# Designing a minibinder for a Kyrpidia protein

An extended stretch of protein chain poses a chemical problem for a binder. Its backbone needs hydrogen-bond partners, while its mixture of hydrophobic and charged side chains calls for very different neighbours within a short distance. Such a stretch lies near the start of our target, a copper amine oxidase-like N-terminal domain-containing protein from Kyrpidia. All structures and binding outcomes here are computed, not measured.

Target sequence: MAGVHDPLYTRAVPTRNMECDVGMNRKLILLSFTLFVGSSVSTGAALAGSGVHIIVNHRVLSPSVSPQMVDGRVVAPVWDVAEALGATVTWDDQTQTVRIDAPQSDASNRRIALLEQALAPDTAEQAVQTWARGVQTRNGALQYAVLAPALREQRKAEFEQVGWVTGVSSPWVKEFRIGQGTQNADGTRTFPVQFDWRTSVDIQNPVDWSKIPSIPVTVQQVDQHWYVVNAPR

Starting minibinder, 86 residues: MSRRERFDFDLSENPEFQILVDRSDAERRAYYRGLRRVPGISVREGPLGAYFLRFDPDADPEDVLDAMDEVALEHGIPEYRLLELQ

Computed backbone of the complex, before any changes:
């Protein structure tokens, strides 16, 4: 019963004794395996309408150098293919190396924004419910998504510091309750929320909600949606 | 020089851990892709860009962590955390 378990393990990475490659990015320049090293070939001859076709993200690619079948393999201009995938492609003439850098996460950022729009609470009750669920699941991104803009700015660094996971080890939330909301004079609403925090030793015990303190969560309507403007950290 | 924390988690219940790295999204994803080659773990992507791992029951966790350190060095990551989930 008395054991204290810390669920968080921190690993300091030892410094490599061998010299850090000062030109560290030059290892990435050596992407030579299946890649066709493209110089700036201003294409001469394309065999239009014959040979190999390349489709990237559902679109037929029109590369500057025609793809070819050579010894059972497709040979294609790496520059055109990589750029069609949104990568940044650079050439280092001194090392004869093509560097391909994966696209920034623009698509992921758009997906996150669309998910946050879909999560935008339509009612005060939904805002509190979603926030409490985020606490229960230790999901900092979900909690953040339902914070009003000013509170988002205040809390963002804290979420980043924990890598968007807002809880470690025991205790964890087994269940929560949201009580009757109160209308405030300023148009906000405040809800009492109770969290049934458990450890591994008491998880099987029945809950007594009368002994669980409630905490206030205040929400405000912003642009047709409701957001948390005050909640415990 | 800071002392490294011992890894003393009970793996008999096959716990899942969240991997936490204080880096940009692009840098974290590069590290997490590198972890897929580490023998002795299973790595999965979860919701909202979180990454999780489980240790194979037959693997020595210190050997796995040493391999994860090598991947972290390749990506310039000086520290990572593992959060045990329940």
């Amino acid at each position: 019963m008395a054991g204290v378990h810390d669920p968080l393990y921190t690993r300091a990475v030892p410094t490599r004794n061998m010299e850090c490659d000062v030109g560290m990015n030059r290892k990435l320049i050596l992407l030579s395996f299946t890649l066709f090293v493209g110089s700036s070939v201003s294409t001469g001859a394309a065999l239009a309408g014959s040979g190999v076709h390349i489709i990237v993200n559902h679109r037929v690619l029109s590369p500057s150098v025609s793809p070819q079948m050579v010894d059972g393999r497709v040979v294609a201009p790496v520059w055109d293919v990589a750029e069609a995938l949104g990568a940044t492609v650079t050439w280092d003439d001194q090392t004869q190396t093509v560097r391909i850098d994966a696209p920034q996460s623009d698509a992921s950022n758009r997906r996150i924004a669309l998910l946050e729009q879909a999560l935008a609470p339509d009612t005060a009750e939904q805002a509190v419910q979603t926030w409490a669920r985020g606490v229960q699941t230790r999901n900092g991104a979900l909690q953040y998504a339902v914070l009003a803009p000013a509170l988002r700015e205040q809390r963002k660094a804290e979420f980043e510091q924990v890598g968007w996971v807002t809880g470690v080890s025991s205790p964890w939330v087994k269940e929560f309750r949201i009580g009757q909301g109160t209308q405030n004079a300023d148009g906000t609403r405040t809800f009492p929320v109770q969290f049934d925090w458990r450890t591994s030793v008491d998880i099987q015990n029945p809950v007594d909600w009368s002994k669980i303190p409630s905490i206030p969560v205040t929400v405000q309507q912003v642009d047709q949606h409701w957001y948390v403007v005050n909640a415990p950290r | 020089m800071s002392r490294r924390e011992r890894f003393d988690f009970d793996l008999s219940e096959n716990p899942e851990f969240q991997i936490l790295v204080d880096r940009s999204d692009a840098e974290r994803r590069a590290y997490y892709r590198g972890l897929r080659r580490v023998p002795g773990i299973s790595v999965r992507e979860g919701p909202l860009g979180a990454y999780f791992l489980r240790f194979d029951p037959d693997a020595d966790p210190e050997d796995v962590l040493d391999a994860m350190d090598e991947v972290a060095l390749e990506h310039g990551i000086p520290e990572y955390r593992l959060l045990e989930l329940q």

In the starting model, the binder's fourth strand pairs with this stretch: binder Y80, L82 and E84 make backbone hydrogen bonds to target R11, Y9 and P7, respectively. From the binder's second helix, E62, D66 and D69 form salt bridges with target R11. Each design is built from the current lead, the best sequence so far, and compared with it.

## Design 1: L20F

L20F is probably a better binder than the starting sequence. In the binder's first strand, leucine only grazes target L8, whereas phenylalanine rests against target P213. Aromatic rings stack well on proline, which may explain the gain. Elsewhere, binder F52, R81 and L83 pick up contacts with target W197, P213 and I212, respectively, although binder E70 loses its salt bridge to target R16. L20F is carried forward.

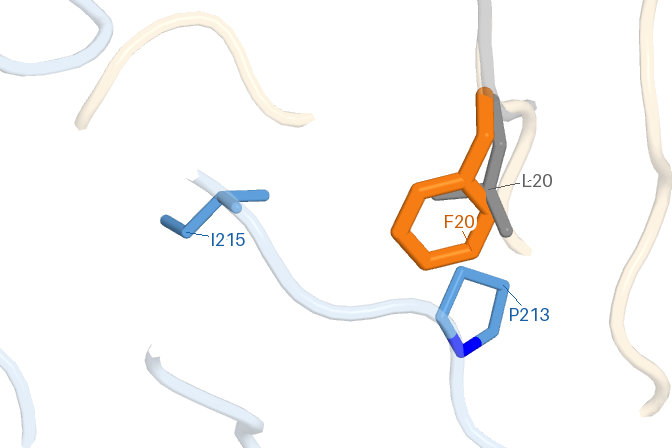
L20F near target P213 and I215, with the old side chain gray, the new one orange and target residues blue. Here and below, any dashes link polar atoms that lie close in one sampled model; a bond that most other predictions lack is treated as absent in the text.

## Design 2: R4Y and R81L

Here is what R4Y and R81L do to this binder: they sharply lower its predicted affinity. Replacing loop residue R4 should relieve repulsion from target R11, but R81L shortens a fourth-strand side chain that lies against target T10 and P213. The variant cannot be placed reliably on the target, and neither substitution can be blamed alone. Both are dropped.

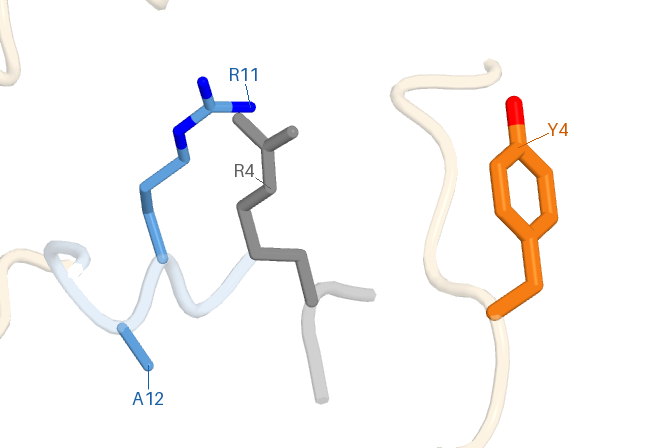
R4Y beside target R11 and A12.

## Design 3: E79N and L85V

If E79N and L85V go ahead, the current lead is expected to remain much the better binder. Binder E79 touches target T10 from the fourth strand, and loop residue L85 nestles against target P171, W197 and T199. Valine may be too short for that largely nonpolar patch, but no dependable pose emerges, and E79N could also contribute.

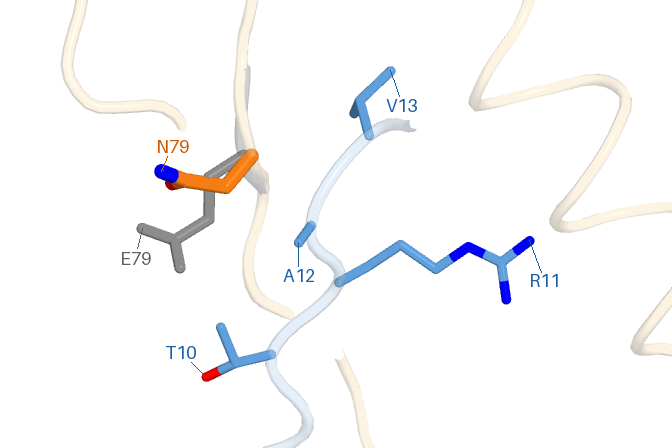
E79N alongside target T10, R11, A12 and V13.

## Design 4: L48E

Swapping in L48E is predicted to leave a weaker binder. The loop leucine contacts target W131, V135 and R233 and shares a backbone hydrogen bond with R233. With glutamate, the binder shifts: position 48 bonds through its backbone to target H58, and binder F20 leaves target P213. In this sequence, a charge may sit poorly beside the hydrophobic residues. The lead is unchanged.

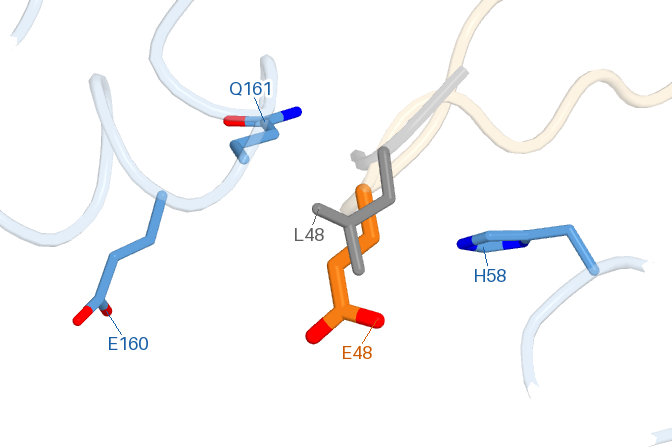
L48E with target H58, E160 and Q161.

## Design 5: E16I and P78T

If we introduce E16I and P78T, we see tighter predicted binding. Both lie in binder loops. Glutamate 16 only brushes target P171 and T199, while isoleucine settles against T199, whose methyl group suits a nonpolar neighbour. Threonine 78 keeps the backbone hydrogen bond that proline makes with target V13. The new packing is a plausible cause, although the two effects cannot be separated. Both substitutions join the lead.

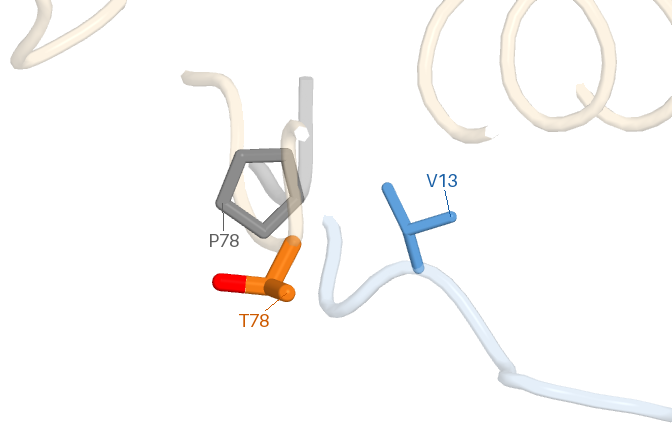
P78T next to target V13.

## Design 6: I16E, G40A and L48E

The I16E, G40A and L48E variant, built from the current lead, is modelled as a far weaker binder. Restoring glutamate at binder position 16 gives up the contact with target T199, and E48 loses leucine's hold on target W131 and V135. Loop position 40 has no stable target contact either way. The binder again shifts and parts from target P213, suggesting that the lost nonpolar contacts help position it. The variant is discarded.

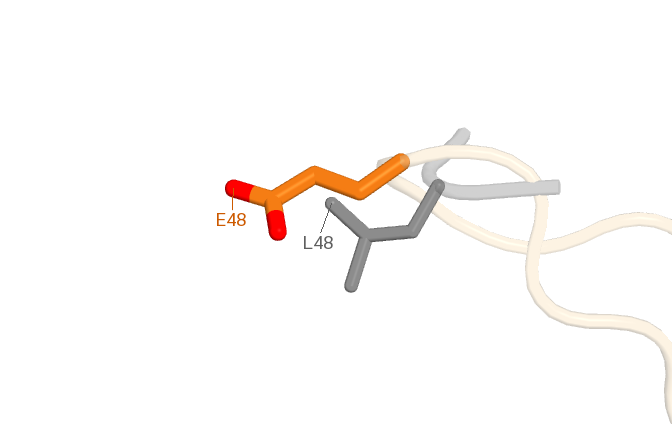
The L48E substitution in close-up.

## Design 7: Y51H

Y51H is probably a much worse binder. This third-strand tyrosine makes no lasting contact with the target, and the variant has no reliable pose, so contacts do not explain the result. Tyrosine may support the binder's own fold, and it stays.

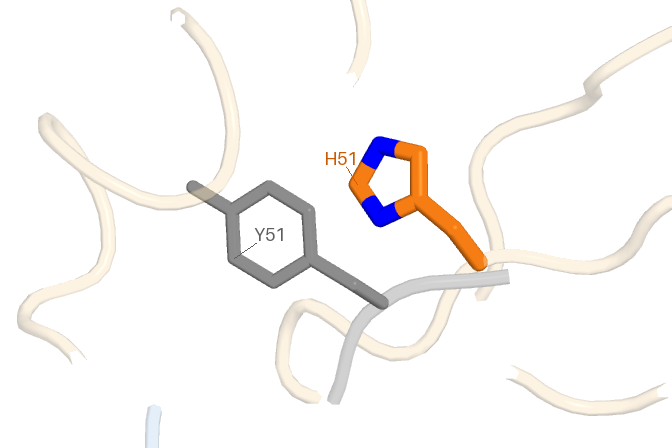
Y51H, with no target residue near enough to be drawn.

## Design 8: R29E, F52Y and L73E

Together, R29E, F52Y and L73E greatly lower the computed affinity. In the binder's first helix, R29E should remove repulsion from target R233. However, F52Y adds a hydroxyl to a third-strand ring lying against target P171 and W197, and L73E puts a charge where the second helix meets target V13 and T15. Burying either polar group could be costly, though the model finds no convincing arrangement to inspect. None is kept.

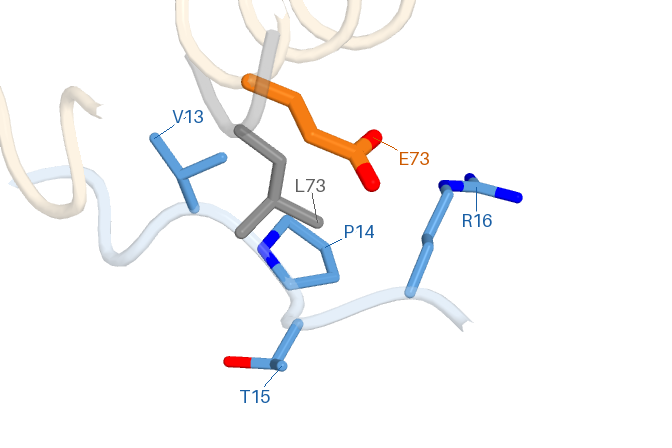
L73E near target V13, P14, T15 and R16.

## Design 9: D69E, L83H and L85K

If D69E, L83H and L85K go ahead, the current lead is predicted to stay far in front. D69E lengthens a side chain that bridges to target R11. Binder L83, against target P7, L8 and I212, becomes polar, and L85, against target P171 and W197, becomes charged. Lost hydrophobic packing or altered salt-bridge geometry could be responsible, but the variant's placement is too uncertain to tell.

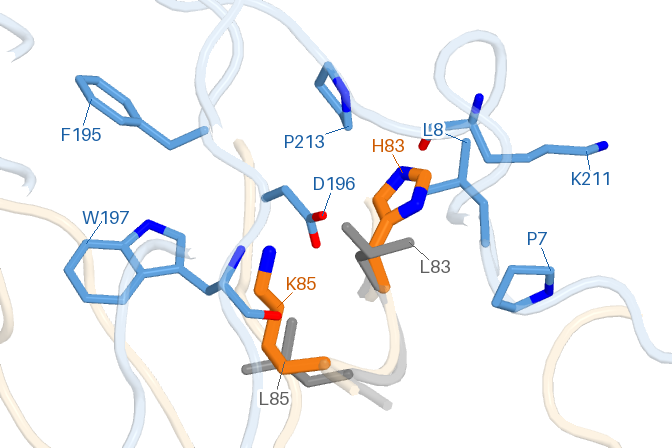
L83H and L85K amid target residues including P7, L8, W197 and P213.

## Design 10: R6P and E84P

Swapping in R6P and E84P is expected to leave a much weaker binder. Binder loop position 6 only skims target Y9, before and after. E84, however, hydrogen-bonds to target H5 and pairs with the backbone of target P7, while proline retains just a glancing contact with P7. Proline lacks an amide hydrogen, so interrupted strand pairing is a likely cause. Both substitutions are dropped.

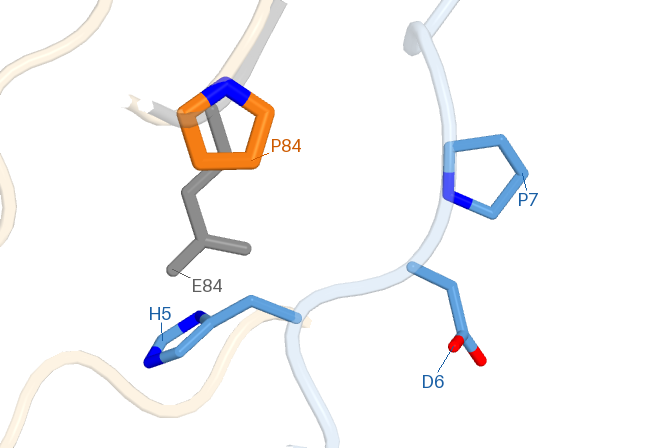
E84P beside target H5, D6 and P7.

## Design 11: E5R and E84P

If we introduce E5R and E84P, we see far looser modelled binding. At binder loop position 5, arginine trades a hydrogen bond to the target T10 backbone for bonds to target H5 and the backbones of D6 and L8. Proline 84 rests on target P7 but again loses glutamate's hydrogen bonds. Its presence in both this design and the previous one casts suspicion on it, though it is not tested alone. The lead stands.

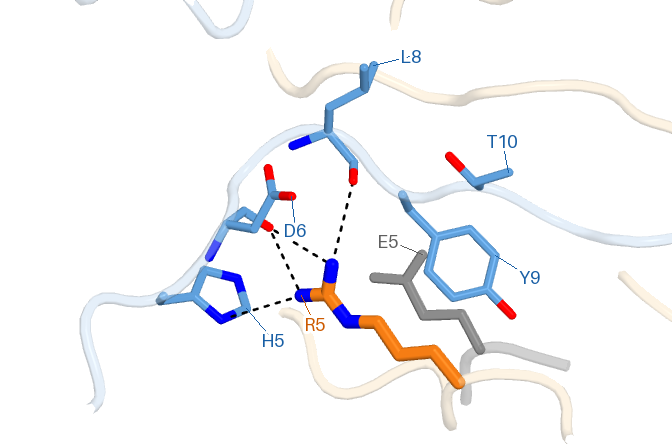
E5R with target H5, D6, L8, Y9 and T10.

## Design 12: R4G, L73H and Y80R

The R4G, L73H and Y80R variant is predicted to be much the weaker binder. R4G removes a side chain that contacts target R11 and P14 and bonds to the A12 backbone. L73H brings polarity near target V13, and Y80R replaces a ring lying against target R11 and V13 with a charge that could repel R11. Without a trustworthy pose, any of these may be responsible. All are set aside.

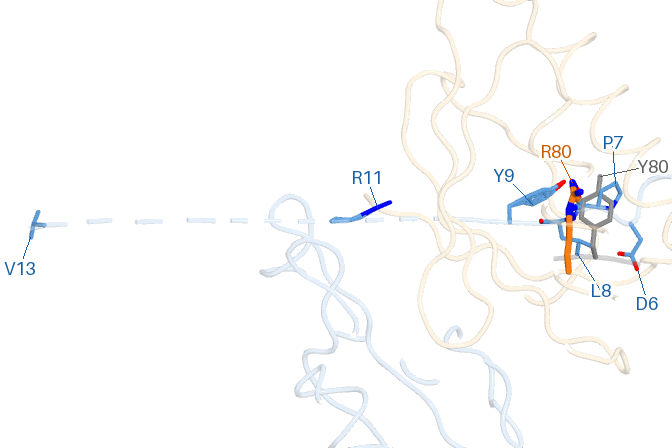
Y80R with target residues including Y9, R11 and V13.

## Design 13: G40A, L48E and L73A

G40A, L48E and L73A together probably make a better binder. Binder A40 still has no stable target contact. E48 keeps leucine's contact with target V135 but not W131, and A73 touches target R16 in place of V13 and T15. These contacts do not readily explain the gain.

G40A and L48E also appear in design 6, but here I16 is retained and position 73 is smaller. Perhaps that lets the binder seat itself in a way that accommodates glutamate. No single substitution earns the credit, and all three are carried forward.

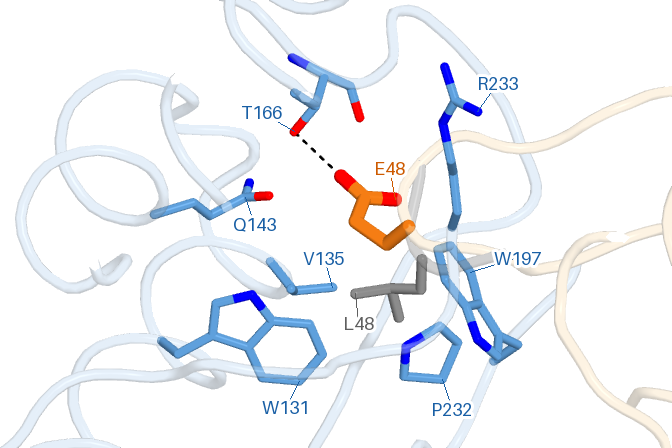
L48E among target residues including W131, V135 and R233.

## Design 14: E5L

Here is what E5L does: it lowers the predicted affinity. Binder E5 lies near the like charge of target D6, so removing the acid might seem helpful. Yet it also leans on target Y9 and hydrogen-bonds with Y9 and the T10 backbone, whereas leucine scarcely reaches Y9. Those interactions apparently outweigh the repulsion, and E5 stays.

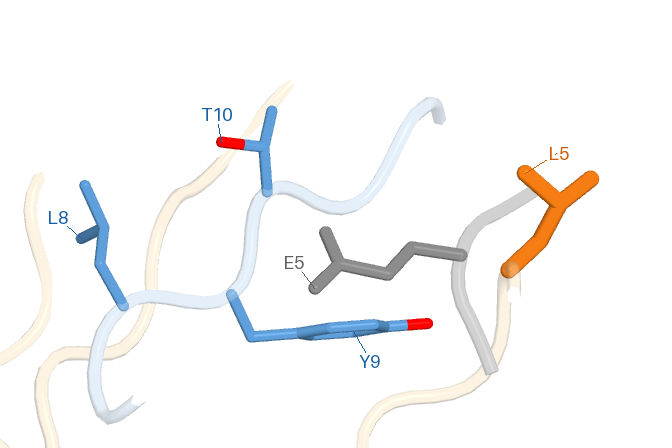
E5L near target L8, Y9 and T10.

## Design 15: D69N

If D69N goes ahead, the current lead is expected to remain the better binder by a wide margin. Binder D69 sits against target R11 and P14 and forms a salt bridge with R11. Asparagine is nearly the same size but neutral, and the variant has no well-defined pose. The charge therefore seems important, even with binder E62 and D66 still present.

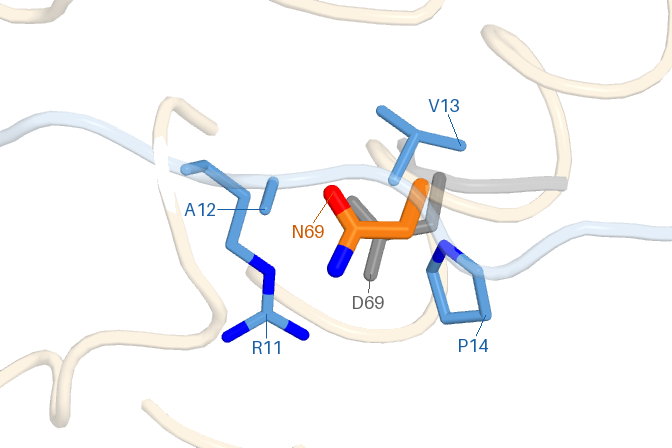
D69N alongside target R11, A12, V13 and P14.

## Design 16: A73P and I77L

Swapping in A73P and I77L is predicted to leave a far weaker binder. Either side chain at binder loop position 77 only grazes target V13. Proline 73 loses the contact with target R16, and neighbouring binder A72 parts from target V13. Proline may distort the second helix, although an effect of I77L cannot be excluded. Neither is kept.

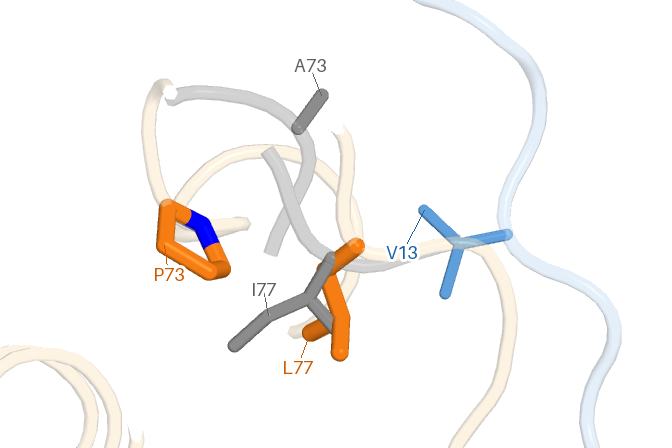
A73P and I77L near target V13.

## Design 17: L65M and R81E

If we introduce L65M and R81E, we see much looser computed binding. Binder L65 fits against target Y9 and R11 from the second helix, and flexible methionine may fit less snugly. R81E shortens a side chain spanning target L8, T10 and P213 and reverses its charge. As in design 2, replacing R81 accompanies an unreliable pose, but a second substitution again clouds the cause. The lead is unchanged.

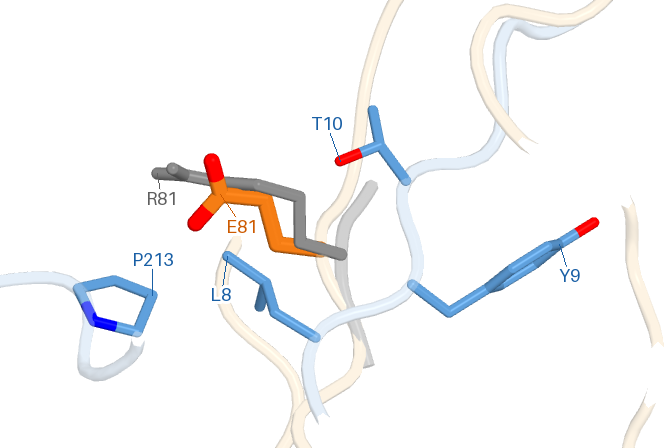
R81E with target L8, Y9, T10 and P213.

## The final design: E16I, L20F, G40A, L48E, L73A and P78T

Design 13 is the best overall. It is predicted to bind far better than the starting sequence, and its interface is modelled with confidence.

Final sequence: MSRRERFDFDLSENPIFQIFVDRSDAERRAYYRGLRRVPAISVREGPEGAYFLRFDPDADPEDVLDAMDEVAAEHGITEYRLLELQ

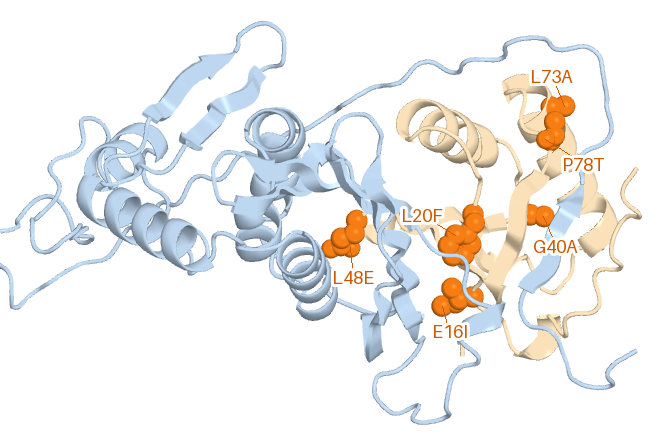
The whole final complex, with the target pale blue, the binder pale orange and side chains that differ from the start as orange spheres.

## What this target wants from a binder

The predictions favor a binder strand that pairs with the target's extended segment through positions 80, 82 and 84, continued by the backbone of position 78. They also favor acidic side chains around target R11, with the clearest evidence for binder D69, and a hydrogen-bonding glutamate over leucine at binder position 5.

Beyond that segment, they favor nonpolar packing. An aromatic ring at binder position 20, against target P213, helps on its own. Binder I16, F52, L83 and L85 cover target T199, P171, W197 and I212, and the long side chain of binder R81 links the two regions, though support for these comes only from combined substitutions. Alanine at binder position 73 and glutamate at 48 are favored as a set with A40, while L48E alone is disfavored in an earlier lead.

The predictions argue against neutralizing binder D69 or replacing Y51 with histidine. More tentatively, they argue against proline at binder positions 73 and 84, a positive charge at 80 beside target R11, and shorter or more polar side chains facing target P171 and W197.